# Designing a helical minibinder for a lipocalin-like protein

The binder covers a patch of strands and neighbouring loops on a lipocalin-like domain-containing protein from Cytophagales. On the strands, a leucine, a valine and a glycine form a small nonpolar surface, bordered by polar and charged residues. The binder, 63 residues long, meets this patch with two helices. All structures and outcomes here are computed, and none has been tested by experiment.

Target sequence: MNLIGNWQKTTDSECGKKYPAAIQFKANGLYEAQGDPKAAVHPTWDVGTFKLKHDTVSLSTSNDAVIDYQASEEAGTLTFRDPEGCTVAYRRL

Starting binder sequence: NRRRRIAERLRIILRRIYYYAKRRLEREFERNGVPEEEQEEILDALLITYIALREAIRDYENQ

Co-folded model of the target and the binder:
Amino acid sequence: MNLIGNWQKTTDSECGKKYPAAIQFKANGLYEAQGDPKAAVHPTWDVGTFKLKHDTVSLSTSNDAVIDYQASEEAGTLTFRDPEGCTVAYRRL
Amino acid sequence: NRRRRIAERLRIILRRIYYYAKRRLEREFERNGVPEEEQEEILDALLITYIALREAIRDYENQ
């Protein structure tokens, strides 16, 4: 599984609204989401660090809490499952 | 509880500063035709700094 690159969200679930429309994972271990700069509330994924270990992606969230997500990639679609069971999917750009 | 409220305010301020600085730099890069590799290096340095300051706010909150 190769996270590096730019991804666009393809799911439209209610629980997935807290996740960004787009995200970039960088080779240097940083990630950057496309957020609304006018938002008063910090999005869950804004910018931070990430680590991949097998099928677990650990992201530092907007307040630096590290959360583990189960991740899989198939046919250019990257799917995350959060600890509450919410699934969000992204396609590679 | 005072530290938590201060930390919350600091996070909001810091995020606004980060995005303001990022957009300002992006405008200067476009204006000056800076190569994309140099742009990314500078923006990554800003991002690393922003993350380090978020960690400092968290450390303050948890004292």

At the start, helix 1 of the binder reaches target H42 and D46. Helix 2 runs from target K26 and N28, across L30, V47 and G48, to the loop around S62. Each design is made from the best one so far, called the baseline, and is compared with it. All replacements are in the binder.

## 1. E to R at position 55

Replacing E with R at position 55, in helix 2, has a strongly positive predicted effect. The original glutamate lies close to target D64, putting negative charges side by side, whereas the arginine forms a salt bridge with that aspartate. The gain plausibly comes from relieving the repulsion, adding an attraction, or both. This design becomes the baseline.

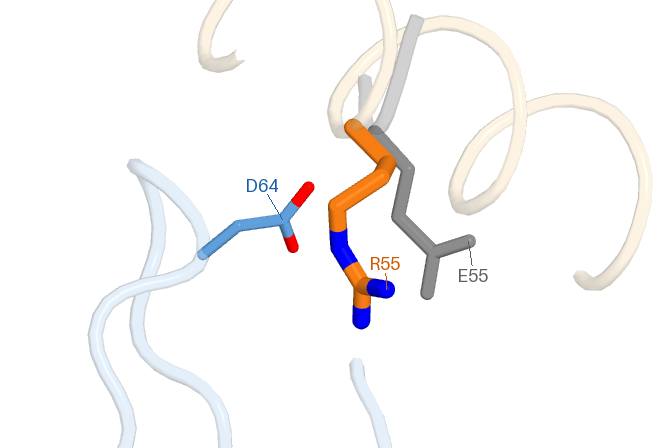
E to R at binder position 55 beside target D64, with the old side chain in gray, the new one in orange and target residues in blue. The close-ups each come from a single predicted structure, whose polar contacts are dashed; the text counts only contacts that most of the models share.

## 2. Y to F at position 19

With Y changed to F at position 19, in helix 1, predicted binding is greatly reduced. The tyrosine rests against target D46 and hydrogen-bonds to it. Phenylalanine keeps the ring but lacks the hydroxyl, and it only grazes D46. Binder R58 also loses its hydrogen bond to the backbone of target N63. The hydroxyl seems to be what suits this ring to an acidic neighbour, and the baseline keeps Y19.

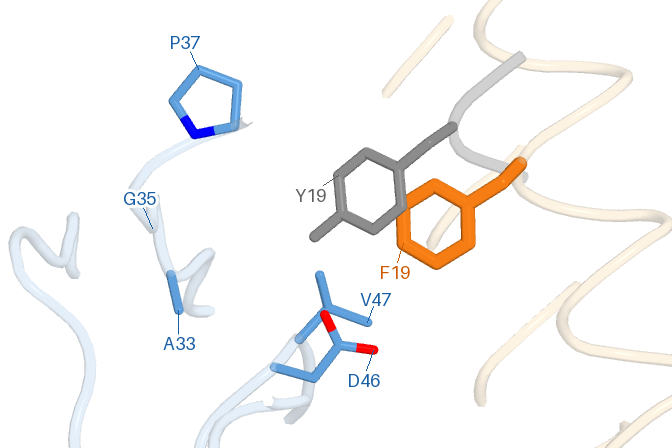
Y to F at binder position 19, with target residues including P37, D46 and V47.

## 3. I to N at position 12 and I to M at position 48

Together, I to N at position 12 and I to M at position 48 are predicted to be deleterious. In helix 1, I12 lies against target H42, while the polar asparagine finds no lasting partner. In helix 2, methionine touches target L30 just as isoleucine does. The salt bridge from binder R15 to target D46 also disappears. A looser hold by helix 1 could explain the result, but neither replacement is tested alone, so the cost cannot be assigned. Both are dropped.

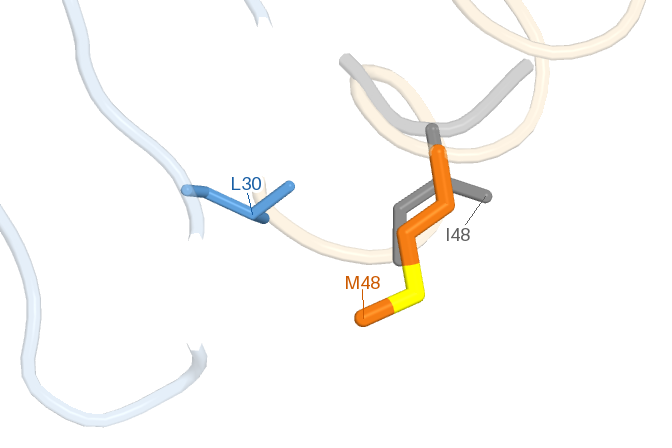
I to M at binder position 48, next to target L30.

## 4. A to L at position 21 and E to R at position 26

Predicted binding is improved when A becomes L at position 21 and E becomes R at position 26. Neither of these helix 1 positions makes a persistent contact with the target, before or after. Elsewhere, binder K22 gains a salt bridge to target E32, and binder R55 loses its bridge to target D64.

The effect is presumably indirect, perhaps through helix stability or a more positive charge facing an acidic surface, and the two replacements cannot be separated. Both enter the baseline. Since the design improves without the R55 bridge, removing the glutamate may have been the more important part of design 1.

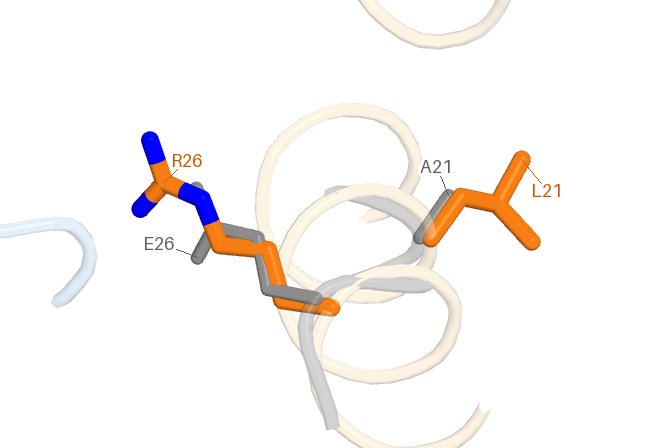
A to L at binder position 21 and E to R at position 26, with no target residue near enough to be drawn.

## 5. R to L at position 15

R to L at position 15, in helix 1, is predicted to be strongly deleterious. In the baseline, the arginine forms a salt bridge with target D46 and a hydrogen bond to the backbone of target P37. Leucine can make neither, and instead settles against target H42, P43 and D46.

The surrounding contacts rearrange as well. Binder Y19 loses its hydrogen bond to D46, binder Y50 and R54 take up that aspartate, and binder Y18 bonds to target E32. These substitutes evidently do not make up for a positive charge at position 15, so the arginine stays.

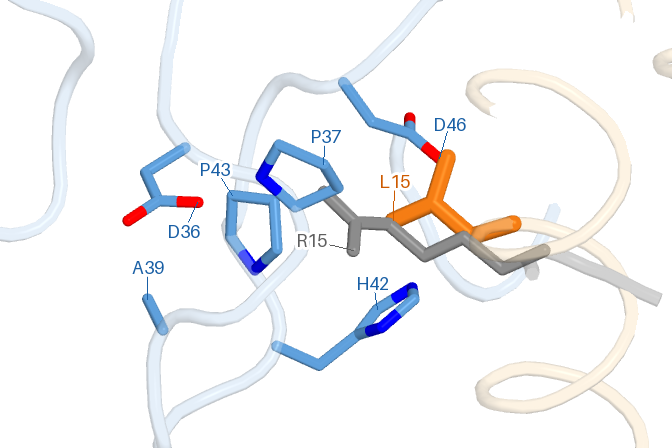
R to L at binder position 15, among target residues including P37, H42, P43 and D46.

## 6. I to L at position 51

Changing I to L at position 51, in helix 2, is predicted to be beneficial. Isoleucine sits over target G48, and leucine keeps that contact while also reaching target V47. Glycine has no side chain, which leaves room for a nonpolar group from the binder. Leucine is the same size as isoleucine but branches farther from the backbone, a shape that appears to fill this space better. L51 is carried into the baseline.

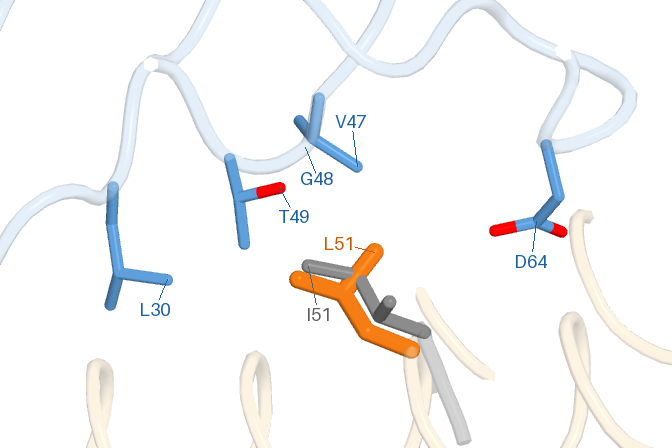
I to L at binder position 51, with target V47, G48 and their neighbours L30, T49 and D64.

## 7. Y to F at position 19

Y to F at position 19, now made on the updated baseline, has a negative predicted effect. The hydrogen bond to target D46 is lost again, and the phenylalanine only brushes target V47. Binder R54 gains a salt bridge to D46 and a hydrogen bond to the backbone of target S62, which may be why the penalty is smaller than in design 2. The tyrosine is retained.

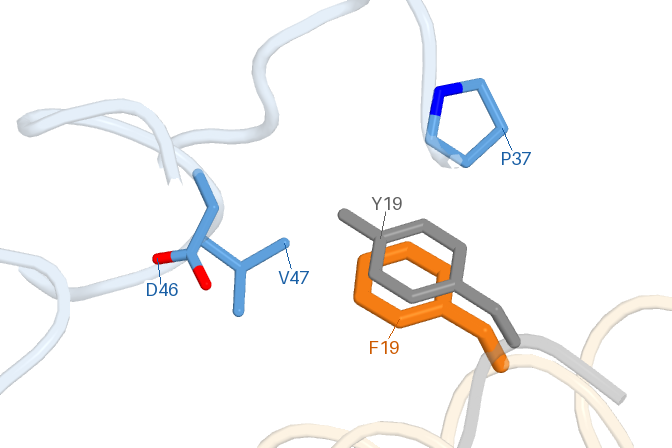
Y to F at binder position 19, near target P37, D46 and V47.

## 8. R to K at position 58

Predicted binding is essentially unchanged by R to K at position 58, in helix 2. Arginine hydrogen-bonds to the backbone of target N63 and lies along target D64 and A65. Lysine stays against D64 and bonds to the backbone of that residue instead. Either long, positive side chain seems able to serve this edge of the site. With no clear gain, the baseline keeps R58.

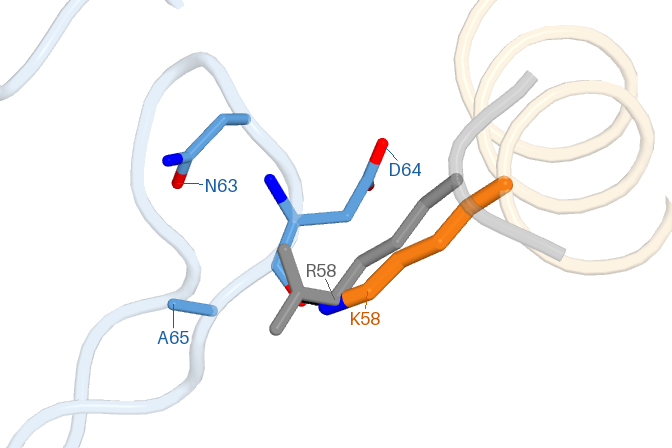
R to K at binder position 58, alongside target N63, D64 and A65.

## 9. D to A at position 44

When D is replaced by A at position 44, in helix 2, the predicted effect is negative. The aspartate makes a salt bridge with target K26, hydrogen-bonds to target N28 and touches target L30, although it also sits near the negative charge of target E32. Alanine removes that repulsion but keeps only faint contact with N28 and L30. The polar interactions appear to be worth more than the repulsion costs, and D44 remains.

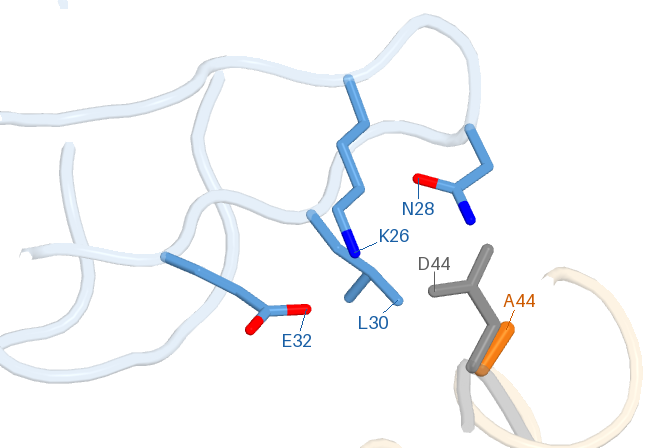
D to A at binder position 44, with target K26, N28, L30 and E32.

## 10. L to Y at position 47

L to Y at position 47, in helix 2, greatly reduces predicted binding. The leucine nestles among target L30, E32 and V47, in the middle of the interface. With tyrosine there, the binder cannot be placed reliably on the target, so there are no new contacts to interpret. A large, rigid ring may simply not fit where leucine does. The baseline stands.

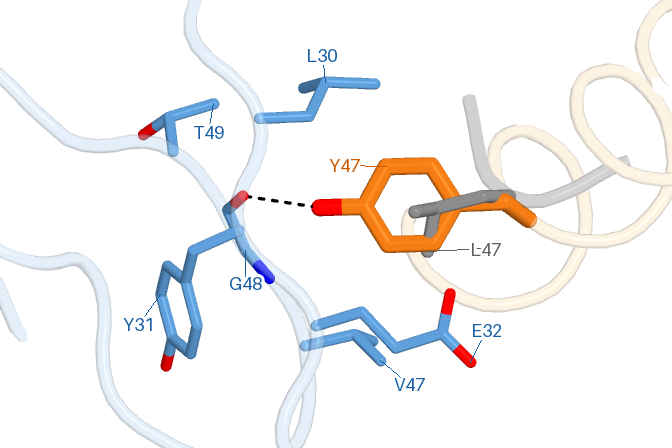
L to Y at binder position 47, with target residues including L30, E32 and V47.

## 11. Y to W at position 18

Y to W at position 18, in helix 1, is predicted to be deleterious. Tyrosine makes only glancing contact with target E32 and V47, and tryptophan keeps just the light touch on V47. The larger ring therefore adds no useful packing, though such small contact changes do not really explain the decline. The replacement is not kept.

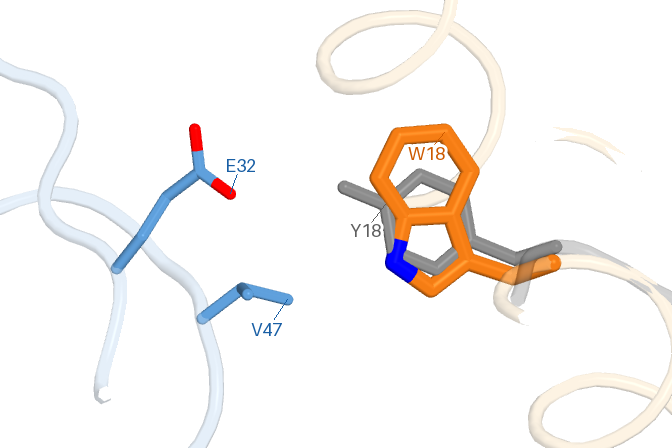
Y to W at binder position 18, near target E32 and V47.

## 12. R to D at position 15

The predicted effect of R to D at position 15 is strongly negative. In the current baseline, the arginine lies against target H42, hydrogen-bonds to it and forms a salt bridge with target D46. Aspartate is short, has the same charge as D46 and makes no sustained contact with the target.

New salt bridges appear from binder R26 to target E32 and from binder R58 to target D64, but binder L47 loses touch with E32 and binder L51 with target V47. Taken with design 5, this suggests that position 15 needs the reach and positive charge of arginine, which is retained.

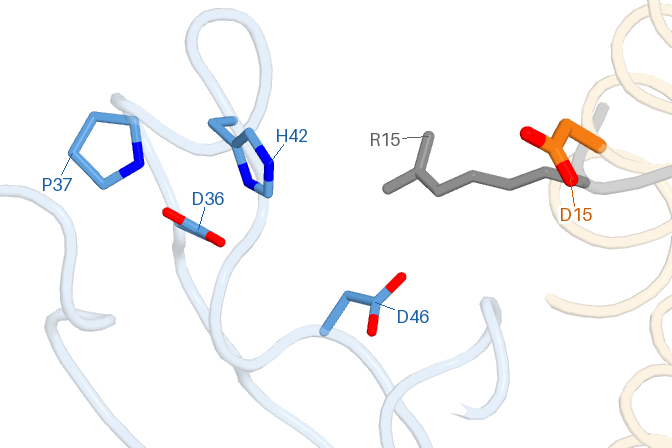
R to D at binder position 15, with target D36, P37, H42 and D46.

## 13. L to P at position 47

Replacing L with P at position 47 leaves predicted binding much reduced. Of the leucine's partners, target L30, E32 and V47, proline keeps only L30. Binder D44 loses its contacts with target N28 and L30, and binder Y19 its hydrogen bond to target D46, despite new bonds from binder Y18 and Y50. Proline covers less surface and cannot donate a backbone hydrogen bond, so it probably distorts helix 2 as well. The baseline keeps L47.

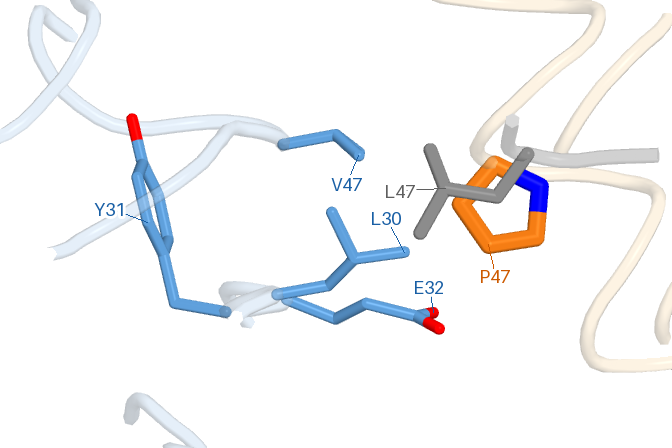
L to P at binder position 47, facing target L30, Y31, E32 and V47.

## 14. R to A at position 16 and Y to F at position 19

Combining R to A at position 16 with Y to F at position 19 reduces predicted binding. Position 16, in helix 1, has no stable target contact as either residue. F19 again lacks the hydrogen bond to target D46 and only skims it. Binder R54 gains a hydrogen bond to target S60, and binder R55 regains its bridge to target D64, without offsetting the loss. Design 7 shows that F19 alone is unfavorable on this baseline, so it could account for the result, while the effect of A16 is unresolved. Neither is adopted.

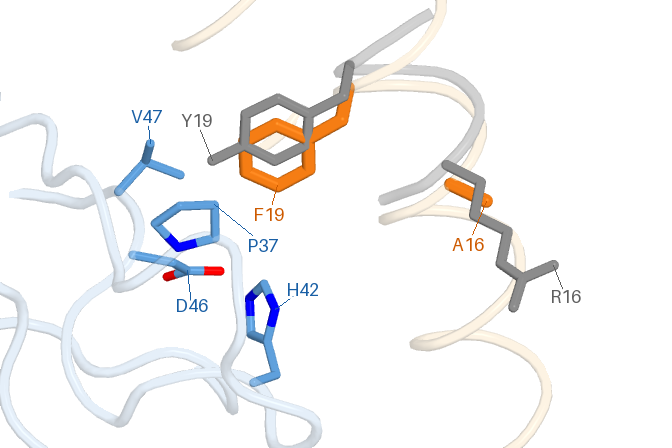
R to A at binder position 16 and Y to F at position 19, with target P37, H42, D46 and V47.

## 15. L to A at position 51

L to A at position 51 is predicted to be highly deleterious. Leucine covers target V47 and G48, whereas alanine loses both and makes only marginal contact with target T49 and D64. Binder R54 and R55 gain polar contacts around target S60, S62 and D64, but these apparently cannot replace the central packing. With leucine ahead of both isoleucine and alanine, shape and size each seem to matter here. L51 stays.

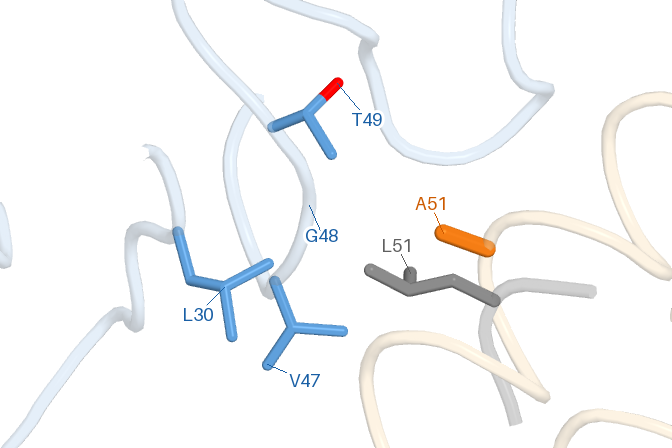
L to A at binder position 51, with target L30, V47, G48 and T49.

## 16. R to D at position 54

With R changed to D at position 54, in helix 2, the predicted effect is strongly negative. The arginine hydrogen-bonds to the backbones of target V47 and T61, lies against target S62 and D64, and forms a salt bridge with D64. Aspartate holds none of these contacts, probably because it is short, cannot donate those hydrogen bonds and is repelled by D64. New hydrogen bonds from binder R11 and Y18 do not compensate, and the baseline is unchanged.

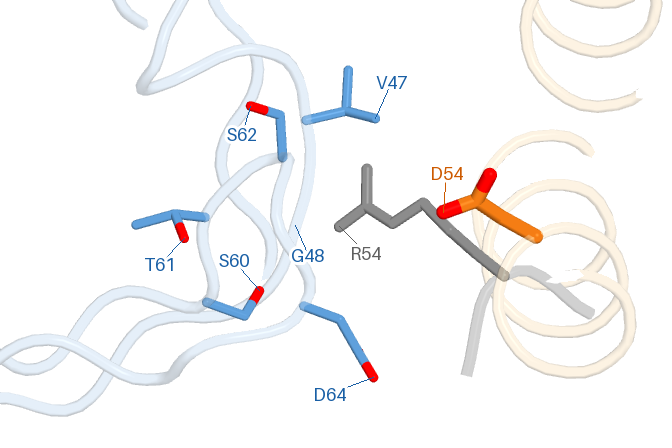
R to D at binder position 54, with target residues including V47, T61, S62 and D64.

## The resulting binder

The best design overall is design 6. It carries A to L at position 21, E to R at position 26, I to L at position 51 and E to R at position 55. Its predicted binding is greatly improved over the start, and its interface is modelled with confidence.

Final binder sequence: NRRRRIAERLRIILRRIYYYLKRRLRREFERNGVPEEEQEEILDALLITYLALRRAIRDYENQ

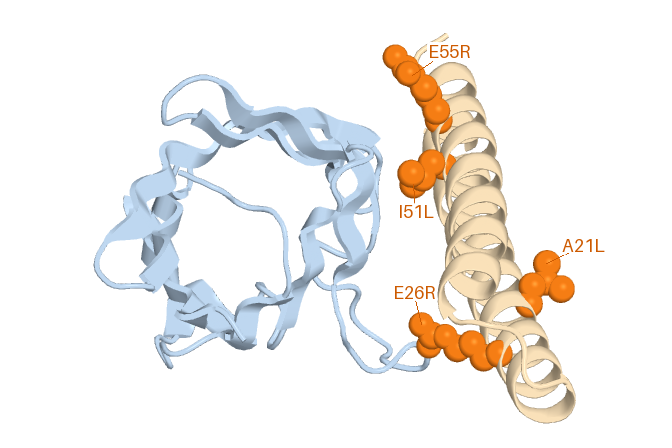
The whole final complex, with the target in pale blue, the binder in pale orange and the side chains that differ from the start as orange spheres.

## What the target wants from a binder

The predictions favor a closely fitted aliphatic centre, with leucines at binder positions 47 and 51 covering target L30, V47 and G48, and binder I48 and Y50 alongside. They disfavor tyrosine or proline at position 47 and a side chain as small as alanine at 51.

Around that centre, they favor positive charges and hydrogen-bond donors facing the target's acidic residues. Binder R15 and the hydroxyl of Y19 serve target D46, while binder R54 engages target D64 and nearby backbone. Binder K22 pairs with target E32, though its contribution is not tested directly. Arginine is preferred to glutamate at position 55, and either arginine or lysine suits position 58. Binder D44 is the favored acidic exception, because it meets target K26 and N28.

The main things to avoid, by these predictions, are negative charges at binder positions 15, 54 and 55, nonpolar substitutes for the polar groups at 15, 19 and 44, and tryptophan at 18.